Side-chain swaps in a minibinder against an HTH luxR-type domain

The target was an HTH luxR-type domain-containing protein from Saccharothrix.

Target sequence: MVDAQLVLRKAGGEFAARLGAVPADLLGRDFTDLFHGESRSDLRGQCVRLLAHGEGGFAHSAEIVDDRGPRSVEVVVMAVRSGLMVTVKSAGPADGSKRILSNIDARILEAIALGQSTVRITTRLYLSRQGVDYHVGTMLRKLKAANRAALVSRAYTLGILDPGSWPPRVQPDFVKQA

Starting minibinder: MSEKEEAFAEAIEKFRRKGVSEKEMAEYARIIAAIYSSSENKEEFKEAAEAFYEEVMERRKKQ

Co-folded model of the target and the binder:
């Protein structure tokens, strides 16, 4: 629960845990100070507008930083009589985590979706066979896939690959920044 | 016709029988072909294609 000055008045255990904190550490803080970068000022602006209207809500992607580095969450905000009700959700199946693929991972995934062999991938991307196998193994773990076919299936299911686009291209939202 | 090719045809027909739009059918067929090309054998293909089919059907129910 957030008041008209954007200060947290109540914080549940699940809410705090999703932000990498304990409830006691969140109370009395400006809610938007928990978030990083441009999403902080975007959230603040939307919260101010929502308070002025007194009804409705919004959802917005935001970044938080915890002991494992930055990760994305989805913040859902609704107007209530005494302020704002804020919910923090995982963004998609792997939170923090829309940006889960390296650039190399993304190129390899695109090649796998085209049906290219490991040998072809090594030639195209100037990688060793061991390097390709390492990146594939990493992606299998991240996407909870048992094999390459399952990896491709999961990538389309999660929106990492868009079937409306050909040749396959990993959506930029899922790629780590350098 | 190999068993893997028969499995591919069956996966395509499962979606067609649901009466999806022509645009949807083209996109699903593209995905199923990608799963096919990346699979080692019939069993890998069938498992991955079925998982995709179930996810699509689940999402359509939520609409």
């Amino acid at each position: 629960m957030v008041d008209a000055q954007l200060v947290l008045r109540k914080a549940g255990g699940e809410f705090a845990a999703r932000l990498g904190a304990v409830p006691a550490d969140l109370l009395g803080r400006d809610f938007t100070d928990l978030f990083h970068g441009e999403s902080r000022s975007d959230l603040r602006g939307q919260c101010v507008r929502l308070l002025a209207h007194g009804e409705g809500g919004f959802a917005h992607s935001a970044e938080i930083v915890d002991d494992r580095g930055p990760r994305s969450v989805e913040v859902v905000v609704m107007a209530v009589r005494s302020g704002l009700m804020v919910t923090v959700k995982s963004a998609g199946p792997a939170d923090g985590s829309k940006r889960i693929l390296s650039n190399i991972d993304a190129r390899i995934l695109e090649a796998i979706a085209l049906g290219q062999s490991t040998v072809r991938i090594t030639t195209r991307l100037y990688l060793s066979r061991q390097g390709v196998d390492y990146h594939v193994g990493t992606m299998l773990r991240k996407l909870k896939a048992a094999n390459r076919a399952a990896l491709v299936s999961r990538a389309y299911t999660l929106g990492i690959l868009d079937p409306g686009s050909w040749p396959p291209r990993v959506q930029p939202d899922f790629v780590k920044q350098a | 016709m190999s068993e893997k090719e028969e499995a591919f045809a069956e996966a395509i027909e499962k979606f067609r029988r649901k009466g999806v739009s022509e645009k949807e059918m083209a996109e699903y067929a593209r995905i199923i072909a990608a799963i096919y090309s990346s699979s080692e054998n019939k069993e890998e293909f069938k498992e991955a294609a079925e998982a995709f089919y179930e996810e699509v059907m689940e999402r359509r129910k939520k609409q």

However plausible they may look, all the structures and binding effects here were computed, not measured.

1. The effect of E55L on predicted binding, judged against the starting design as the first reference, was a large reduction. E55, in the binder's third helix, had rested against target T157. Leucine removed the charge and offered only hydrocarbon, which may suit a spot beside a polar threonine poorly. The variant could not be placed reliably on the target, so that explanation remained a guess. E55 stayed.

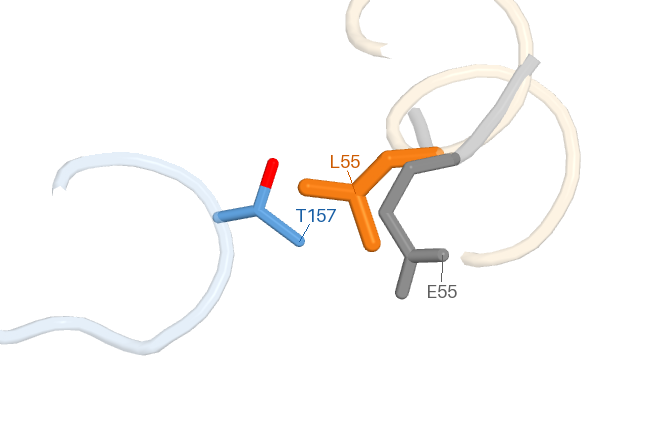
E55L overlaid on the earlier pose near target T157, with the old side chain in gray, the new one in orange and target residues in blue. These views use one predicted model apiece and draw its polar contacts as dashes; some don't hold up in repeat predictions, and the text doesn't count them.

2. The E44P design was predicted to bind far less tightly than the reference. Binder E44, early in the third helix, had touched N147 in a target loop. Proline has no polar side chain to offer an asparagine, and it also restricts the backbone and lacks the amide hydrogen used in helical hydrogen bonding. Either could have mattered, but no dependable complex emerged to tell them apart.

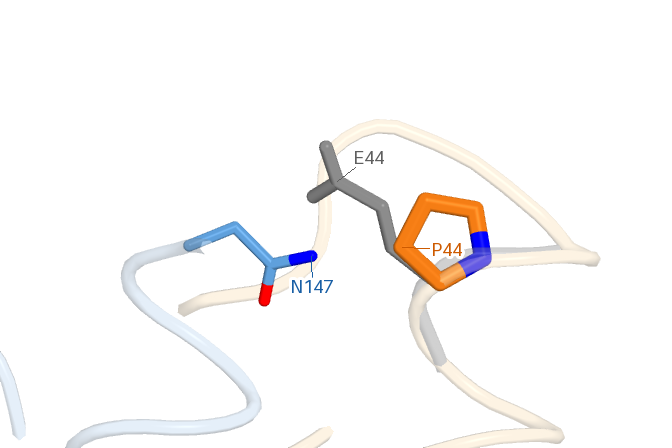
E44P overlaid on the earlier pose near target N147.

3. For R30N/F52Y, the predicted result was a gain in binding over the reference. In the binder's second helix, R30 had hydrogen-bonded to the backbone of target P163 and lain against P163 and W166. The shorter, neutral N30 kept the hydrogen bond and the W166 contact, giving up the packing against P163. In the third helix, F52 had only grazed target S153 and T157, whereas Y52 settled against Y156 and T157. Binder A34 also gained contacts with target A113, Y156 and W166, while binder R59 stopped packing against T157 but kept its hydrogen bond there. The second helix appeared to sit more snugly, though neither swap could be credited alone. This design became the reference.

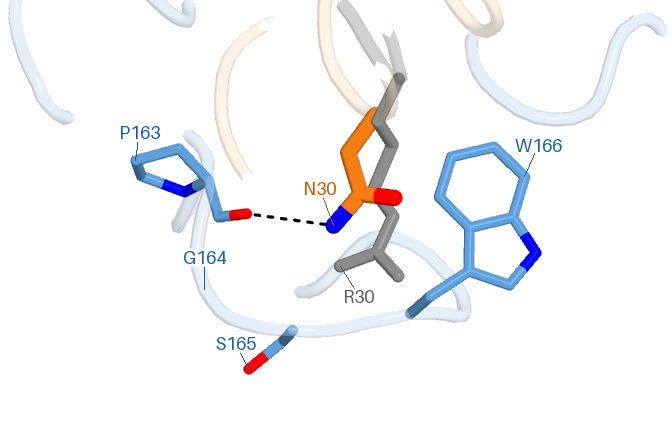
R30N with target P163, G164, S165 and W166.

4. I31Y/A33L deserved a look because it sharply impaired predicted binding. Both positions were in the binder's second helix, where I31 had nestled against target Y156 and P163, and A33 had just brushed W166. Each swap added bulk, and a tyrosine might have crowded the space that isoleucine filled. With two changes at once and no trustworthy model of the complex, the loss could not be assigned to either. Both were dropped.

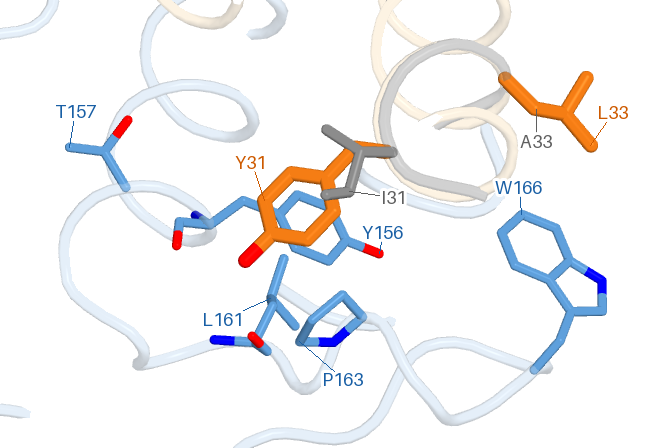
I31Y/A33L overlaid on the earlier pose near target Y156, T157, L161, P163 and W166.

5. A34H brought a large reduction in computed binding relative to the reference. The methyl group of A34, in the binder's second helix, had sat among target A113, Y156 and W166. Histidine hydrogen-bonded to the A113 backbone, still touched both aromatic residues and reached P168. Elsewhere, however, binder N30 lost its contact with W166, S38 with R148, and Y52 with T157. The ring probably needed more room than the site offered and shifted the binder, at a cost the new hydrogen bond did not repay.

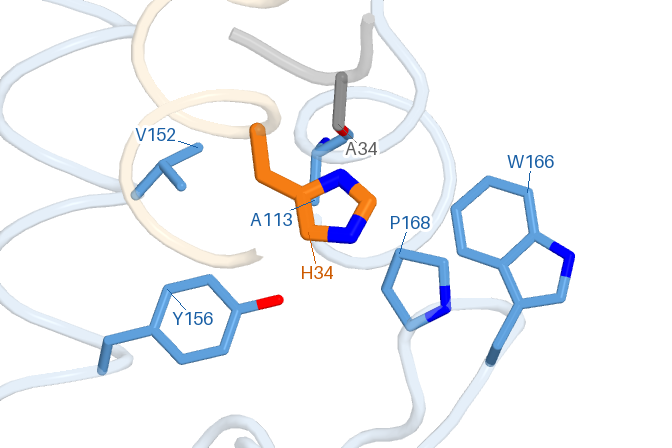
A34H with target A113, V152, Y156, W166 and P168.

6. The A33S design was expected to bind about as tightly as the reference. Serine, like the alanine before it, only skimmed target W166. This second-helix position seemed to lie at the rim of the interface, where a small hydroxyl could probably stay in contact with water. The reference kept A33.

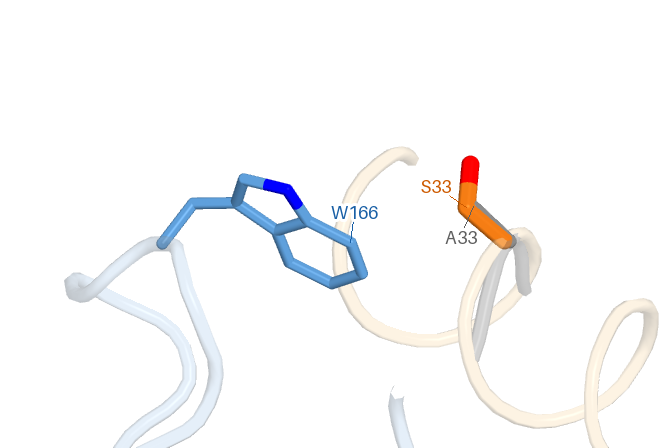
A33S with target W166.

7. With S38F, the predicted result was a heavy loss of binding relative to the reference. S38, toward the end of the binder's second helix, had fitted against target I112 and R148. Phenylalanine can pair well with both isoleucine and arginine, but only if there is space for its ring. Crowding was therefore a reasonable suspect, although the modelling gave no reliable bound arrangement to confirm it.

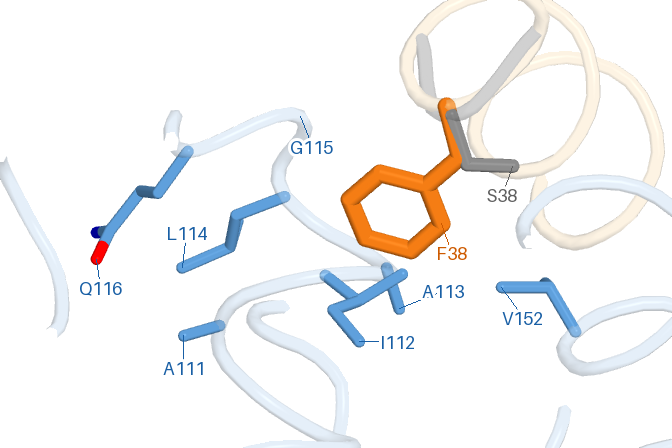
S38F overlaid on the earlier pose near target A111, I112, A113, L114, G115, Q116 and V152.

8. A34Y merited attention because it greatly weakened predicted binding. It put a still larger ring where the binder's alanine had met target A113, Y156 and W166, and this time no convincing complex was found. Together with the histidine design, it suggested that the aromatic residues around this site left too little room for another.

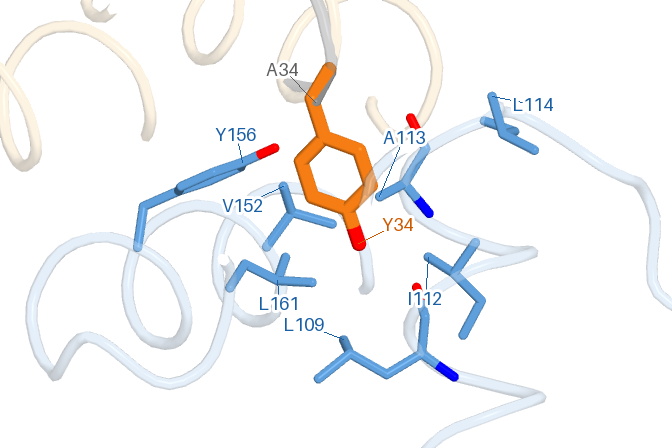
A34Y overlaid on the earlier pose near target L109, I112, A113, L114, V152, Y156 and L161.

9. The effect of A34S on modelled binding, compared with the reference, was a reduction. Serine touched target A113 and hydrogen-bonded to its backbone, but it lost the contacts alanine had made with Y156 and W166. Binder N30 also lost its hydrogen bond to the P163 backbone. The penalty was milder than with histidine or tyrosine, yet it implied that being small was not enough. The site seemed to prefer a side chain that was also nonpolar, and A34 stayed.

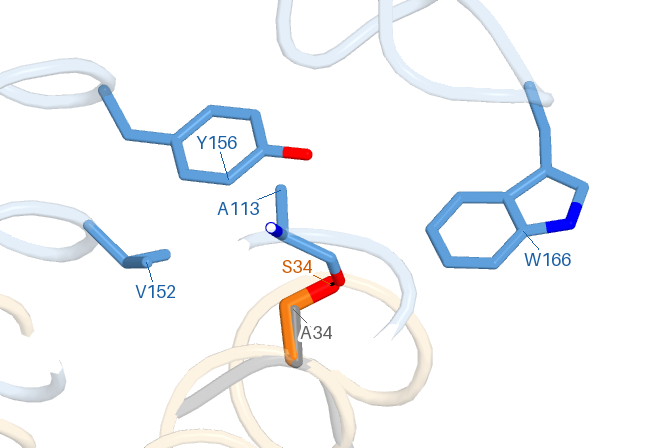
A34S with target A113, V152, Y156 and W166, the old binder overlaid on the new pose.

10. The N30K design was predicted to bind less tightly than the reference. Lysine still lay against target W166 but did not make asparagine's hydrogen bond to the P163 backbone. Binder E27 also came away from P163, A34 from Y156, and Y52 from T157. Both arginine and asparagine had made that hydrogen bond, so donor geometry probably mattered more than charge, with lysine's amine poorly placed to anchor the helix to this target loop.

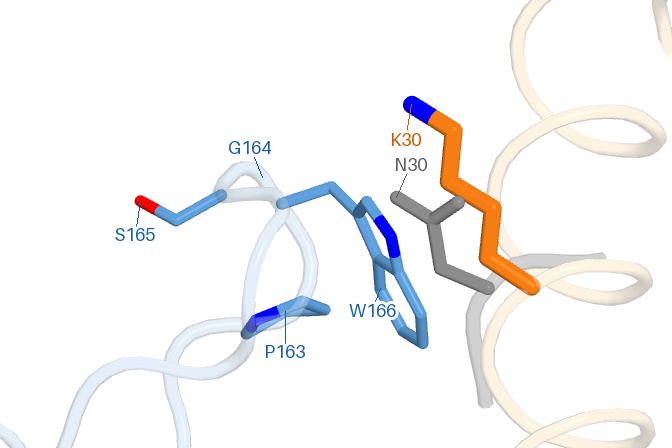
N30K with target P163, G164, S165 and W166.

11. For E27D/I31Y, the computed outcome was a large loss of binding against the reference. In the binder's second helix, the shortened D27 touched target P163 just as E27 had. Y31 kept isoleucine's contact with Y156 but left P163 for S153, which it both touched and hydrogen-bonded to. Binder I35 picked up target V152, while in the third helix Y52 lost its contact with T157 and R59 lost its hydrogen bond to the T157 backbone. I31Y had now appeared in two much weaker designs, making its bulk a plausible cause, but it was never tested alone.

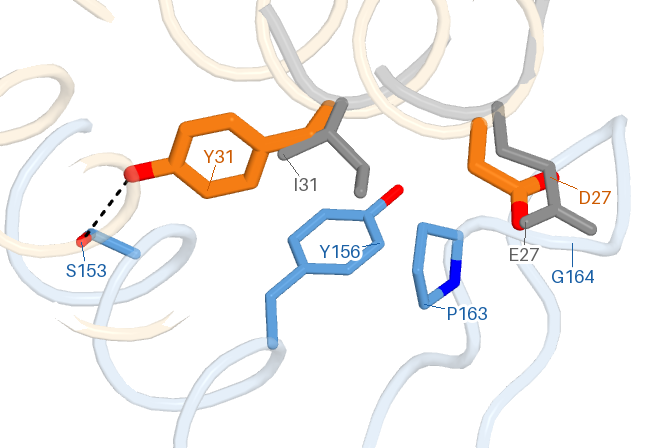
E27D/I31Y with target S153, Y156, P163 and G164, the old binder overlaid on the new pose.

12. E44K was worth examining because it severely impaired predicted binding. The swap reversed the charge of the binder residue beside target N147, and the complex could no longer be modelled with confidence. Lysine suits a helix, so backbone restriction by proline could not explain both losses at this position. Their shared feature was the missing carboxylate, which may have complemented the positive charge of nearby target R148, although no salt bridge had been seen.

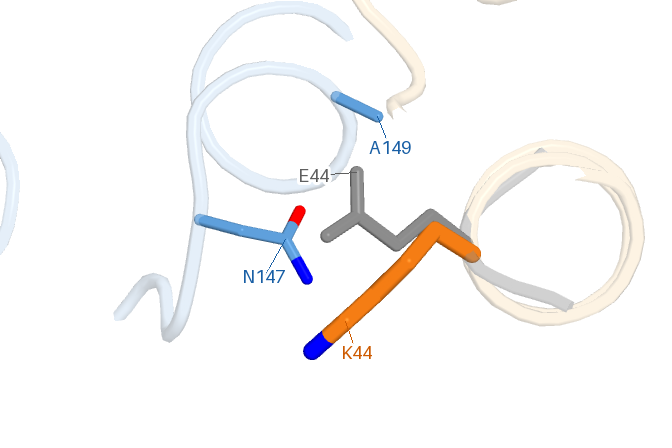
E44K overlaid on the earlier pose near target N147 and A149.

13. Judged against the reference, E27R/A48L caused a steep reduction in predicted binding. Binder E27 had touched target P163. A48, in the third helix, had sat against target A149 with its own backbone hydrogen-bonded to S153. Such a close approach probably left little room for leucine, but the charge reversal at position 27 could also have contributed. No credible bound structure was obtained, and the two effects could not be separated.

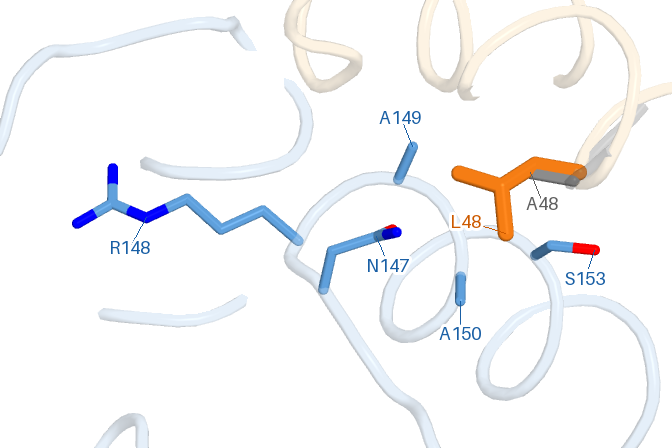
A48L overlaid on the earlier pose near target N147, R148, A149, A150 and S153.

14. The S37L design was predicted to bind more tightly than the reference. S37, in the binder's second helix, had made only glancing contact with target A113, L114 and G115. Leucine reached far enough to lie against L114 and W166, and binder A33 also came into fuller contact with W166. The gain probably came from covering hydrophobic surface that serine had left unused. Unlike positions 34 and 38, this one appeared to have room to fill. The design became the new reference.

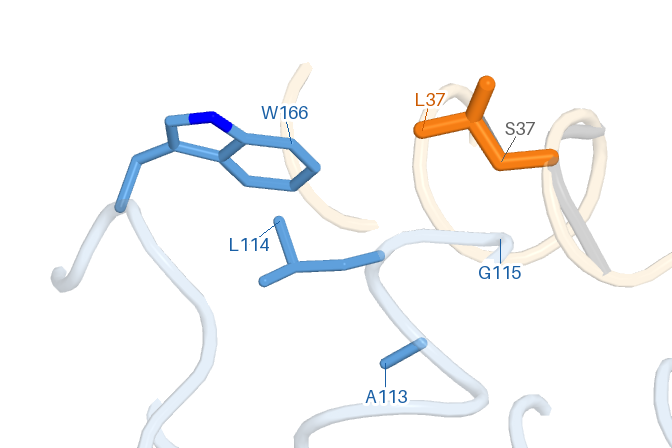
S37L with target A113, L114, G115 and W166.

15. For I31V, the predicted result was a further gain in binding over the reference. Valine, one carbon smaller, kept isoleucine's contacts with target Y156 and P163. Binder E27 added a contact with G164, while Y52 lost the one with T157. The smaller side chain may have let the second helix settle closer to the target loop, though these modest contact changes did not fully explain the gain. The swap was kept.

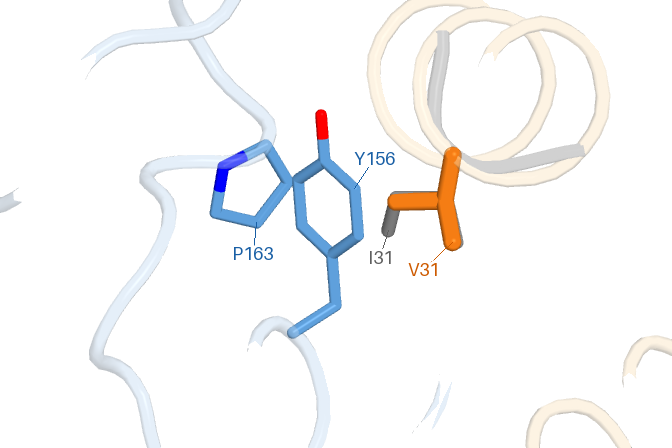
I31V with target Y156 and P163.

The best design overall was R30N/I31V/S37L/F52Y. It had a confidently modelled interface and was predicted to bind far better than the starting minibinder.

Final sequence: MSEKEEAFAEAIEKFRRKGVSEKEMAEYANVIAAIYLSSENKEEFKEAAEAYYEEVMERRKKQ

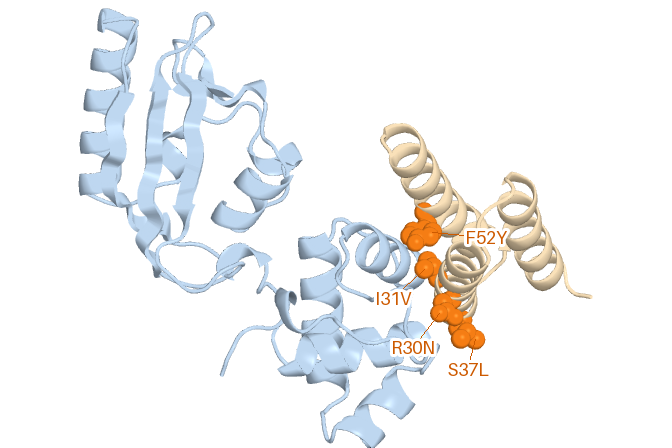
The whole final complex, with the target in pale blue, the binder in pale orange and the side chains that differ from the start as orange spheres.

The predictions favored a binder whose second helix fitted closely against target A113, L114, Y156 and the loop from P163 to W166. That meant alanine at binder position 34, a compact hydrophobe such as valine at 31, and a larger one such as leucine at 37 to cover L114 and W166. At position 30 they favored a donor able to reach the P163 backbone, with asparagine preferred to lysine. Serine suited position 38 beside I112 and R148, while position 33 accepted either alanine or serine.

On the third helix, the predictions favored keeping glutamate at 44 beside target N147 and at 55 beside T157. The best design also had A48 against A149 and S153, Y52 against Y156, and R59 bonded to the T157 backbone, though none of these positions was varied alone. The changes to avoid were rings at 34 or 38, a polar side chain at 34 even when it added a hydrogen bond, and the tested replacements of E44 and E55. Extra bulk at 31 or 48 also looked unfavorable, but that evidence came only from paired swaps.